The target was a ClpX-type ZB domain-containing protein from Pseudonocardiaceae, possibly a single domain of it. Its site combined a hydrophobic patch spanning strands and helix, an exposed strand edge, and several charged side chains.

Target sequence: MSTVGEQTPITLADLPILSSFPSWRGFALHSLVIVAVYRCVVCDRPRESTMVATRGECGELICPKCFAHLVRTENRGLPHQLD

Starting 64-residue minibinder: PYFLEIDITKKNIYIKLIELKKGKVRRFDMMIPKSDYDITAEDIVVAFRAVGIKPKNVVVRNLQ

Backbone model:
Amino acid sequence: MSTVGEQTPITLADLPILSSFPSWRGFALHSLVIVAVYRCVVCDRPRESTMVATRGECGELICPKCFAHLVRTENRGLPHQLD
Amino acid sequence: PYFLEIDITKKNIYIKLIELKKGKVRRFDMMIPKSDYDITAEDIVVAFRAVGIKPKNVVVRNLQ
Repeated sequence: MSTVGEQTPITLADLPILSSFPSWRGFALHSLVIVAVYRCVVCDRPRESTMVATRGECGELICPKCFAHLVRTENRGLPHQLD
Repeated sequence: PYFLEIDITKKNIYIKLIELKKGKVRRFDMMIPKSDYDITAEDIVVAFRAVGIKPKNVVVRNLQ
């Protein structure tokens, strides 16, 4: 039973997905047909883009910035300026 | 193979991903507003590489 009023959870199924690139331990990256507004579960902020990541099988929405940080924490980031 | 172009403007980052696969060309145009994101081109490349998209060529243009 949904909360009455303006509180509607945004999920991957609500997004106008153009393509999905699933590859990394349940994470996927998605391209959207149009800009979508969503709440990133990592930084807990409203985000807006046509690029969004998901975590887990339930599709928790993660903004591209937080996704990149999670990847770097897992030691798979690209070297920058230091090489 | 994938080819990636990232155009960084004052307000938005425009991402153009080109997939050449078995004689087919697919294009994915994406946009990330810069407002409070503080996201870089490197972040975007890291995100793509994590999901197996490893471009043969990455072009980054700073149009600010």

All structures and binding outcomes here came from computation, and none was measured. At the start, the binder's third strand paired with target T50 through M31, while its helix covered target F21, L29, M51, F67 and V71. The loop between them ran past target R47, P64 and K65. Every swap below was made in the binder and judged against the working design, the best one up to that point.

## Variant 1: I39F/V46L/V51I

The I39F/V46L/V51I variant's predicted affinity for the target decreased, and it was dropped. In the loop, F39 kept the contacts with target P64 and K65. On the helix, L46 lost target A68, and I51 exchanged target S23 for F27. All three swaps added bulk, which may have disturbed the fit, but none was tested alone.

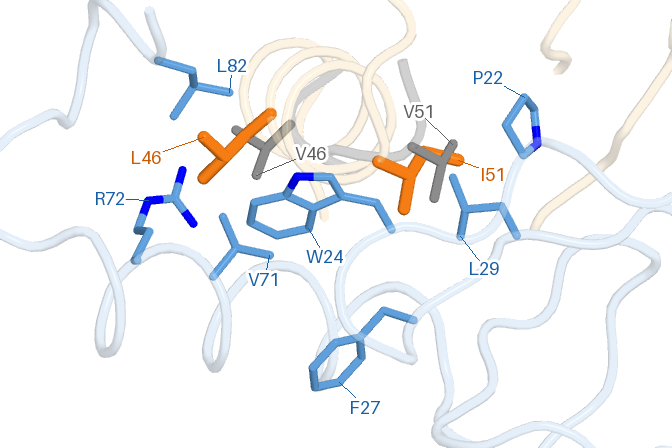
V51I and V46L near target W24, F27, L29, V71 and R72, with old side chains in gray, new ones in orange and target residues in blue. Each close-up shows one of several predicted models, with close polar atoms joined by dashes; only those that persist from model to model count as bonds in the text.

## Variant 2: A47I

Within the binder, the A47I swap did not appreciably alter predicted affinity, and the starting design stayed. This helix alanine had touched only target F67, whereas isoleucine also reached L29, M51, P64 and A68. Meanwhile, binder V46 lost target A68 and binder A50 lost target F67, which may have offset the gain.

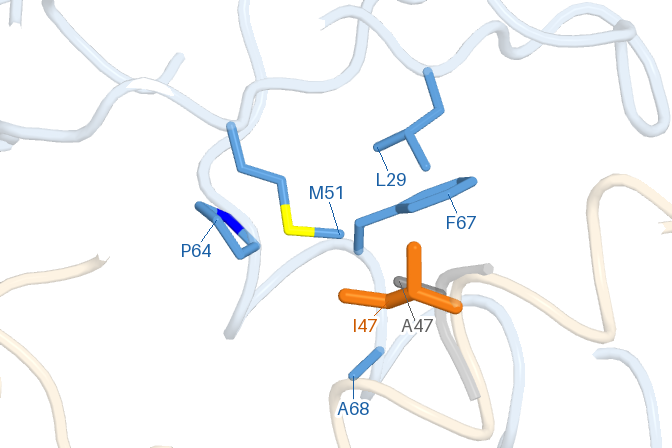
A47I among target L29, M51, P64, F67 and A68.

## Variant 3: R49V

R49V rendered the binder neither more nor less potent in predicted binding, and it was not kept. Neither arginine nor valine made lasting contact with the target from this helix position, which probably explains why losing the charge mattered little.

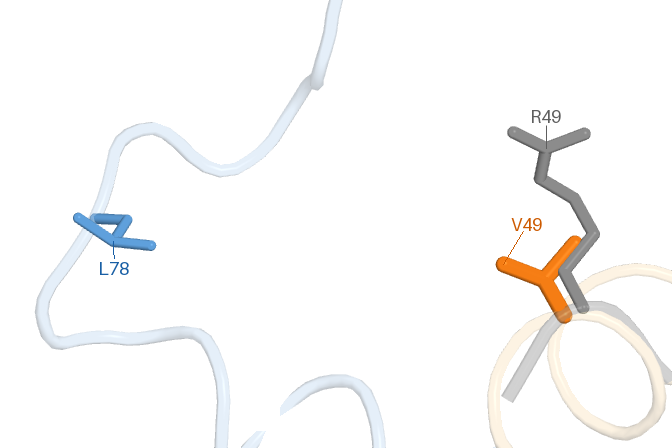
R49V with target L78.

## Variant 4: F28I/Y37N/A47I

The F28I/Y37N/A47I variant's computed affinity increased, and it became the working design. On the strand, I28 kept target F21 but lost S19. In the loop, Y37 had hydrogen-bonded to target Y38 and the E48 backbone and rested against R47, C63 and P64, whereas N37 only grazed K65. I47 again filled the hydrophobic patch, with the same losses at binder V46 and A50. Binder F48 gained target F21, and binder D38 lost its backbone hydrogen bond to target K65.

Since A47I alone had been neutral, the gain apparently needed at least one of the other swaps, though the contacts did not show which.

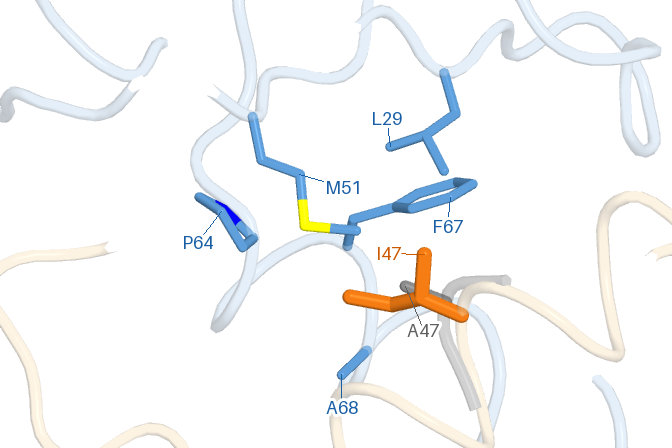
The A47I swap of this variant beside target L29, M51, P64, F67 and A68.

## Variant 5: D38A/F48R/A50I

Within the binder, the D38A/F48R/A50I swaps sharply decreased predicted affinity and were discarded. Previously, loop residue D38 had touched target K65, while on the helix F48 had met target F21, L29 and M51, and A50 had met W24 and V71. The variant could not be placed reliably on the target, so its contacts were unknown. A charged arginine in the hydrophobic patch was a plausible cause, but the other swaps could have contributed.

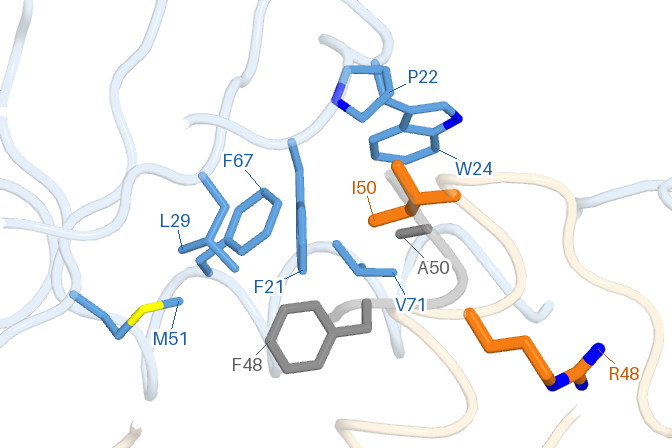
A50I and F48R with target F21, W24, L29, M51, F67 and V71.

## Variant 6: N37D

N37D rendered the binder more potent in predicted binding and was carried forward. Where asparagine had only brushed target K65, aspartate formed salt bridges with target R45 and R47, lay against K65 and made a backbone hydrogen bond to it. Binder D36 traded a backbone hydrogen bond to target R47 for a salt bridge with R45. Asparagine and aspartate are nearly the same size, so the benefit most likely came from placing negative charge against this basic surface.

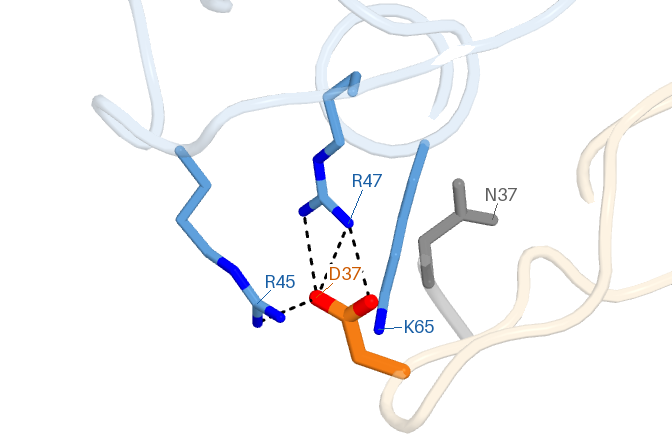
N37D with target R45, R47 and K65.

## Variant 7: D38E

The D38E variant's modelled affinity decreased, so the loop kept its aspartate. D38 had made only marginal contact with target K65, whereas E38 made a backbone hydrogen bond to it. Binder S35 and D43 also gained polar contacts, but binder I32 lost target S49 and binder V51 lost target P22. These shifts did not clearly explain why a longer side chain of the same charge fared worse.

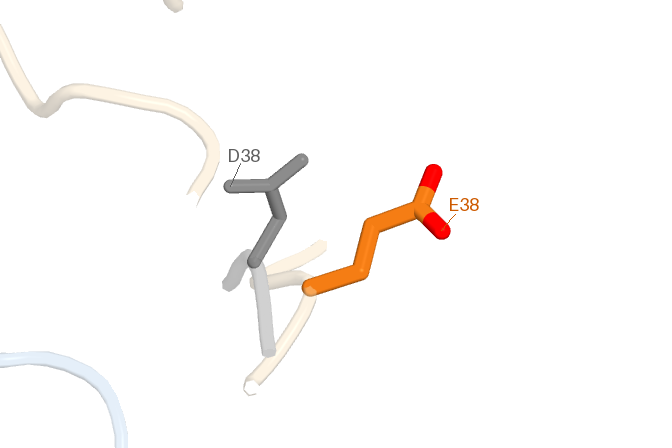
D38E in the binder loop, with no target residue near enough to be drawn.

## Variant 8: I47Y

Within the binder, the I47Y swap greatly decreased expected affinity and was rejected. Isoleucine had sat among target L29, M51, P64, F67 and A68. Tyrosine kept L29 and F67 but otherwise met F21, P22, W24 and V71, hydrogen-bonding to the P22 backbone, and the whole binder sat differently. The ring was probably too large for the space that isoleucine had filled.

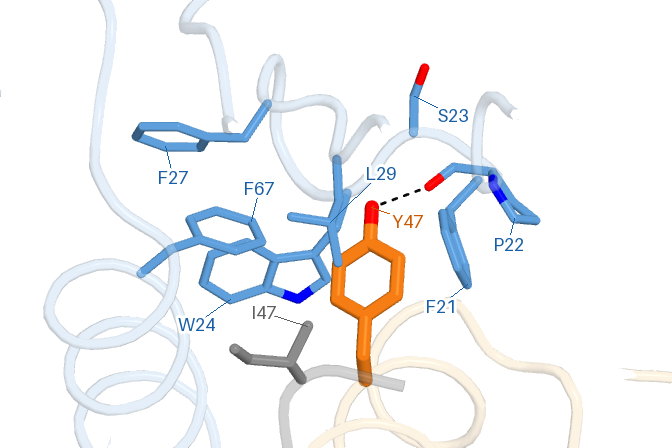
I47Y with target F21, P22, W24, L29 and F67.

## Variant 9: I47A

I47A rendered the binder less potent in predicted binding, and I47 stayed. Alanine touched only target F67, giving up L29, M51, P64 and A68. Binder V46 and A50 regained their earlier contacts, apparently without making up the loss. This reversal showed that isoleucine contributed in the working design even though it had been neutral in the starting one. Its value seemed to depend on the rest of the interface.

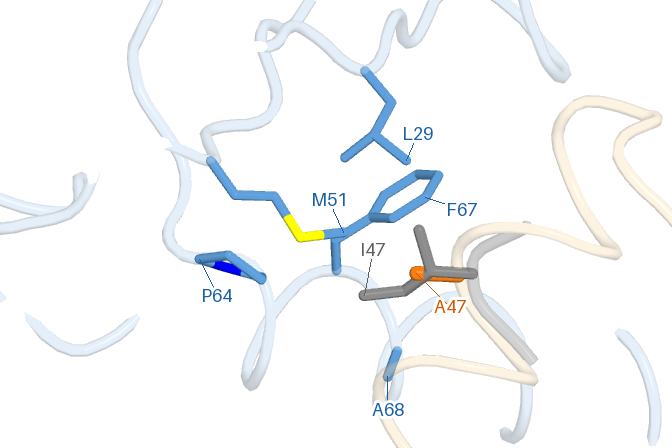
I47A among target L29, M51, P64, F67 and A68.

## Variant 10: I32T/S35M/V51E

The I32T/S35M/V51E variant's predicted affinity fell steeply, and it was set aside. On the strand, I32 had touched target S49 and P64, while T32 hydrogen-bonded to S49 and touched M51. In the loop, M35 lost the serine's faint contact with target R47. On the helix, E51 lost target P22 but remained against F21, L29 and F67. Burying a carboxylate among nonpolar groups is costly, which made V51E a likely contributor, although it was not isolated.

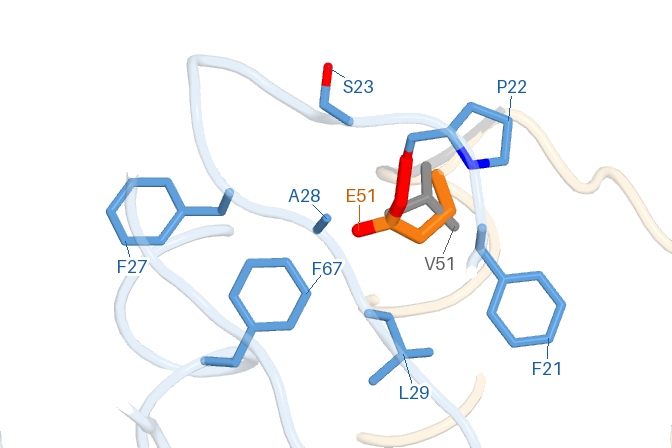
V51E near target F21, P22, L29 and F67.

## Variant 11: P33S

Within the binder, the P33S swap increased computed affinity, and it joined the working design. Proline, at the end of the third strand, had simply rested against target E48. Serine made a backbone-to-backbone hydrogen bond with E48, along with further hydrogen bonds to that residue's backbone and side chain. Binder M31 also gained target V35, and binder S35 hydrogen-bonded to target R47. Proline lacks a backbone NH, so serine probably helped by extending the strand pairing as well as by supplying a hydroxyl.

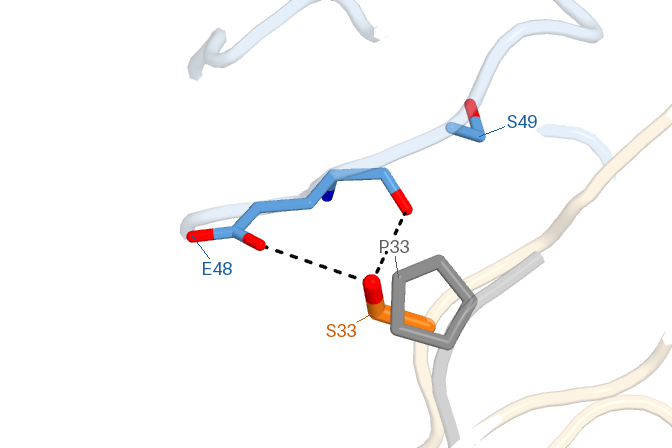
P33S beside target E48 and S49.

## Variant 12: F48D

F48D rendered the binder far less potent in predicted binding and was discarded. The phenylalanine ring had reached from the helix to target F21, L29 and M51, whereas aspartate scarcely met L29 and M51. Hydrogen bonds from binder S33 to target E48 were also lost, as was the salt bridge from binder D36 to target R45. The swap presumably both removed hydrophobic packing and left a charge in unsuitable surroundings.

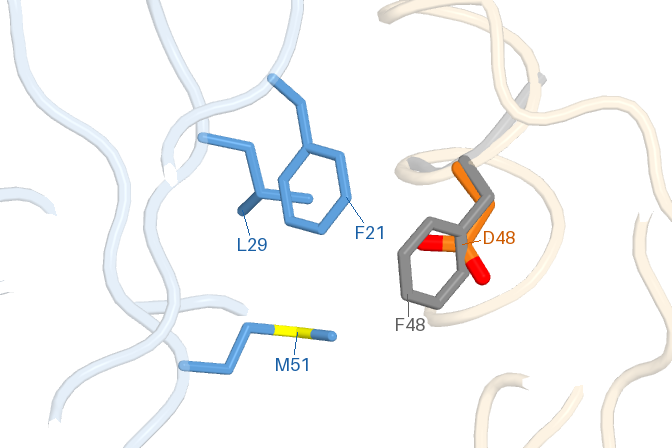
F48D with target F21, L29 and M51.

## Variant 13: I28V

The I28V variant's predicted affinity was roughly maintained, and I28 was retained. The shorter valine lost target F21 and only skimmed L18 and S31, while binder S33 lost a hydrogen bond to target E48. Contact with F21 from this strand position seemed dispensable, perhaps because other binder residues also covered that ring.

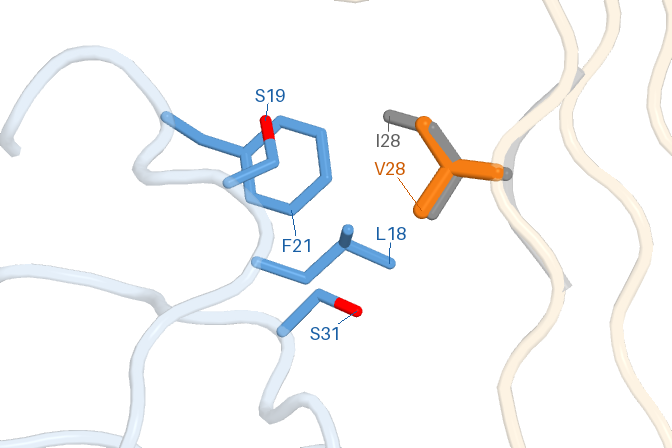
I28V near target L18, S19, F21 and S31.

## Variant 14: D43E

Within the binder, the D43E swap left modelled affinity about the same and was not adopted. Both acids touched target A68 from the helix, but aspartate formed a salt bridge with target R72 and glutamate with K65. Exchanging one basic partner for another appeared to be an even trade.

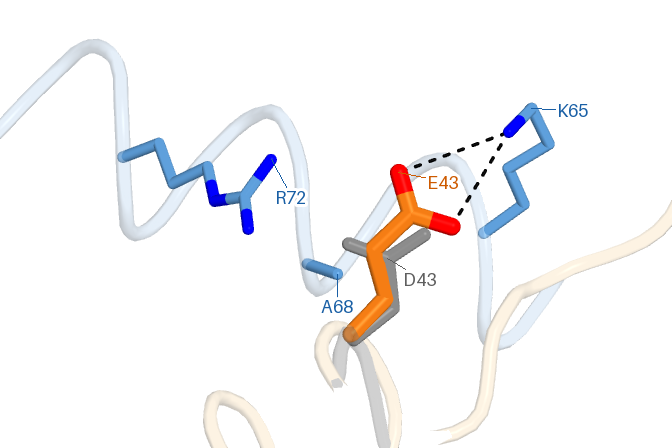
D43E with target K65, A68 and R72.

## Variant 15: M31N/E42G/F48I

M31N/E42G/F48I rendered the binder less potent in predicted binding, and the working design stood. On the strand, N31 preserved the backbone hydrogen bonds to target T50 but lost V35. On the helix, G42 gave up the salt bridge with target R72, and I48 no longer held target F21, L29 or M51. Binder I47 also lost target M51. Each swap removed an interaction, so none could be singled out.

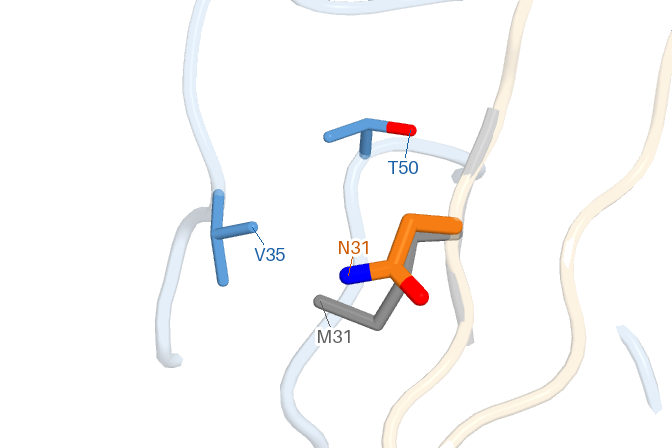
M31N beside target V35 and T50.

## Variant 16: L17Y/I32D/A50N

The L17Y/I32D/A50N variant's computed affinity decreased, and it was not kept. On the second strand, Y17 touched target F21 as leucine had. D32 gained a hydrogen bond to target S49 but lost P64, and N50 kept target W24 but lost V71. Binder S33, D36 and I47 also lost contacts, despite new hydrogen bonds elsewhere. More polar side chains may have suited these largely nonpolar surfaces poorly, but their separate effects were unresolved.

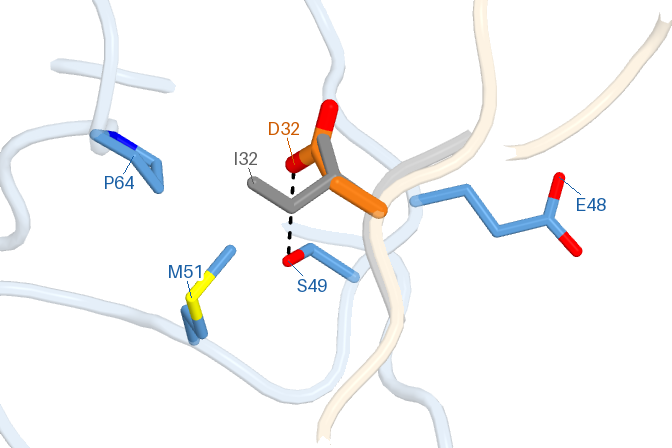
I32D with target E48, S49, M51 and P64.

## The resulting design

The best design was variant 11, which carried F28I/P33S/Y37D/A47I relative to the start. It was predicted to bind far better than the starting design, and its interface was modelled with confidence.

Final sequence: PYFLEIDITKKNIYIKLIELKKGKVRRIDMMISKSDDDITAEDIVVIFRAVGIKPKNVVVRNLQ

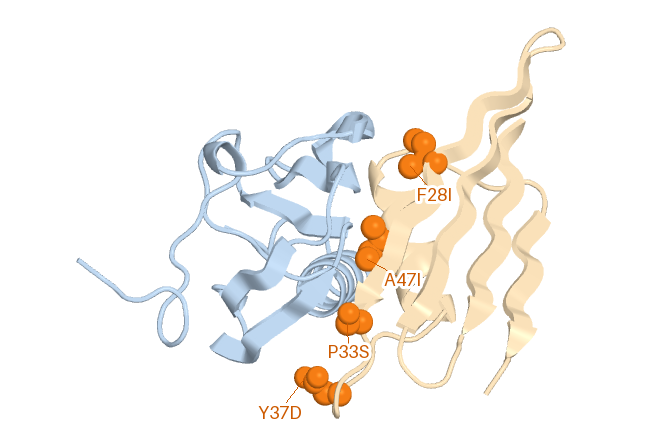
The whole final complex, with the target in pale blue, the binder in pale orange and side chains that differ from the start as orange spheres.

On the target's hydrophobic patch, the predictions favored nonpolar helix residues of fitting size. Binder position 47 did best with isoleucine once the other swaps were present, and position 48 with phenylalanine. A50 and V51 completed this face, although they were only ever changed alongside other residues.

Along the target's strand edge, the predictions favored backbone pairing through binder positions 31 and 33, with serine preferred to proline at 33. Facing target R45, R47 and K65, they favored aspartate at binder position 37, and aspartate over glutamate at 38. Binder E42 and D43 paired with target R72. There was room for variation at binder positions 28 and 49, which accepted valine, and at 43, which accepted glutamate.

The clearest things to avoid were tyrosine at binder position 47 and aspartate at 48. With less certainty, the combined swaps also argued against other charges on the hydrophobic face, polar residues at 32 and 50, and enlarging 39, 46 and 51 together.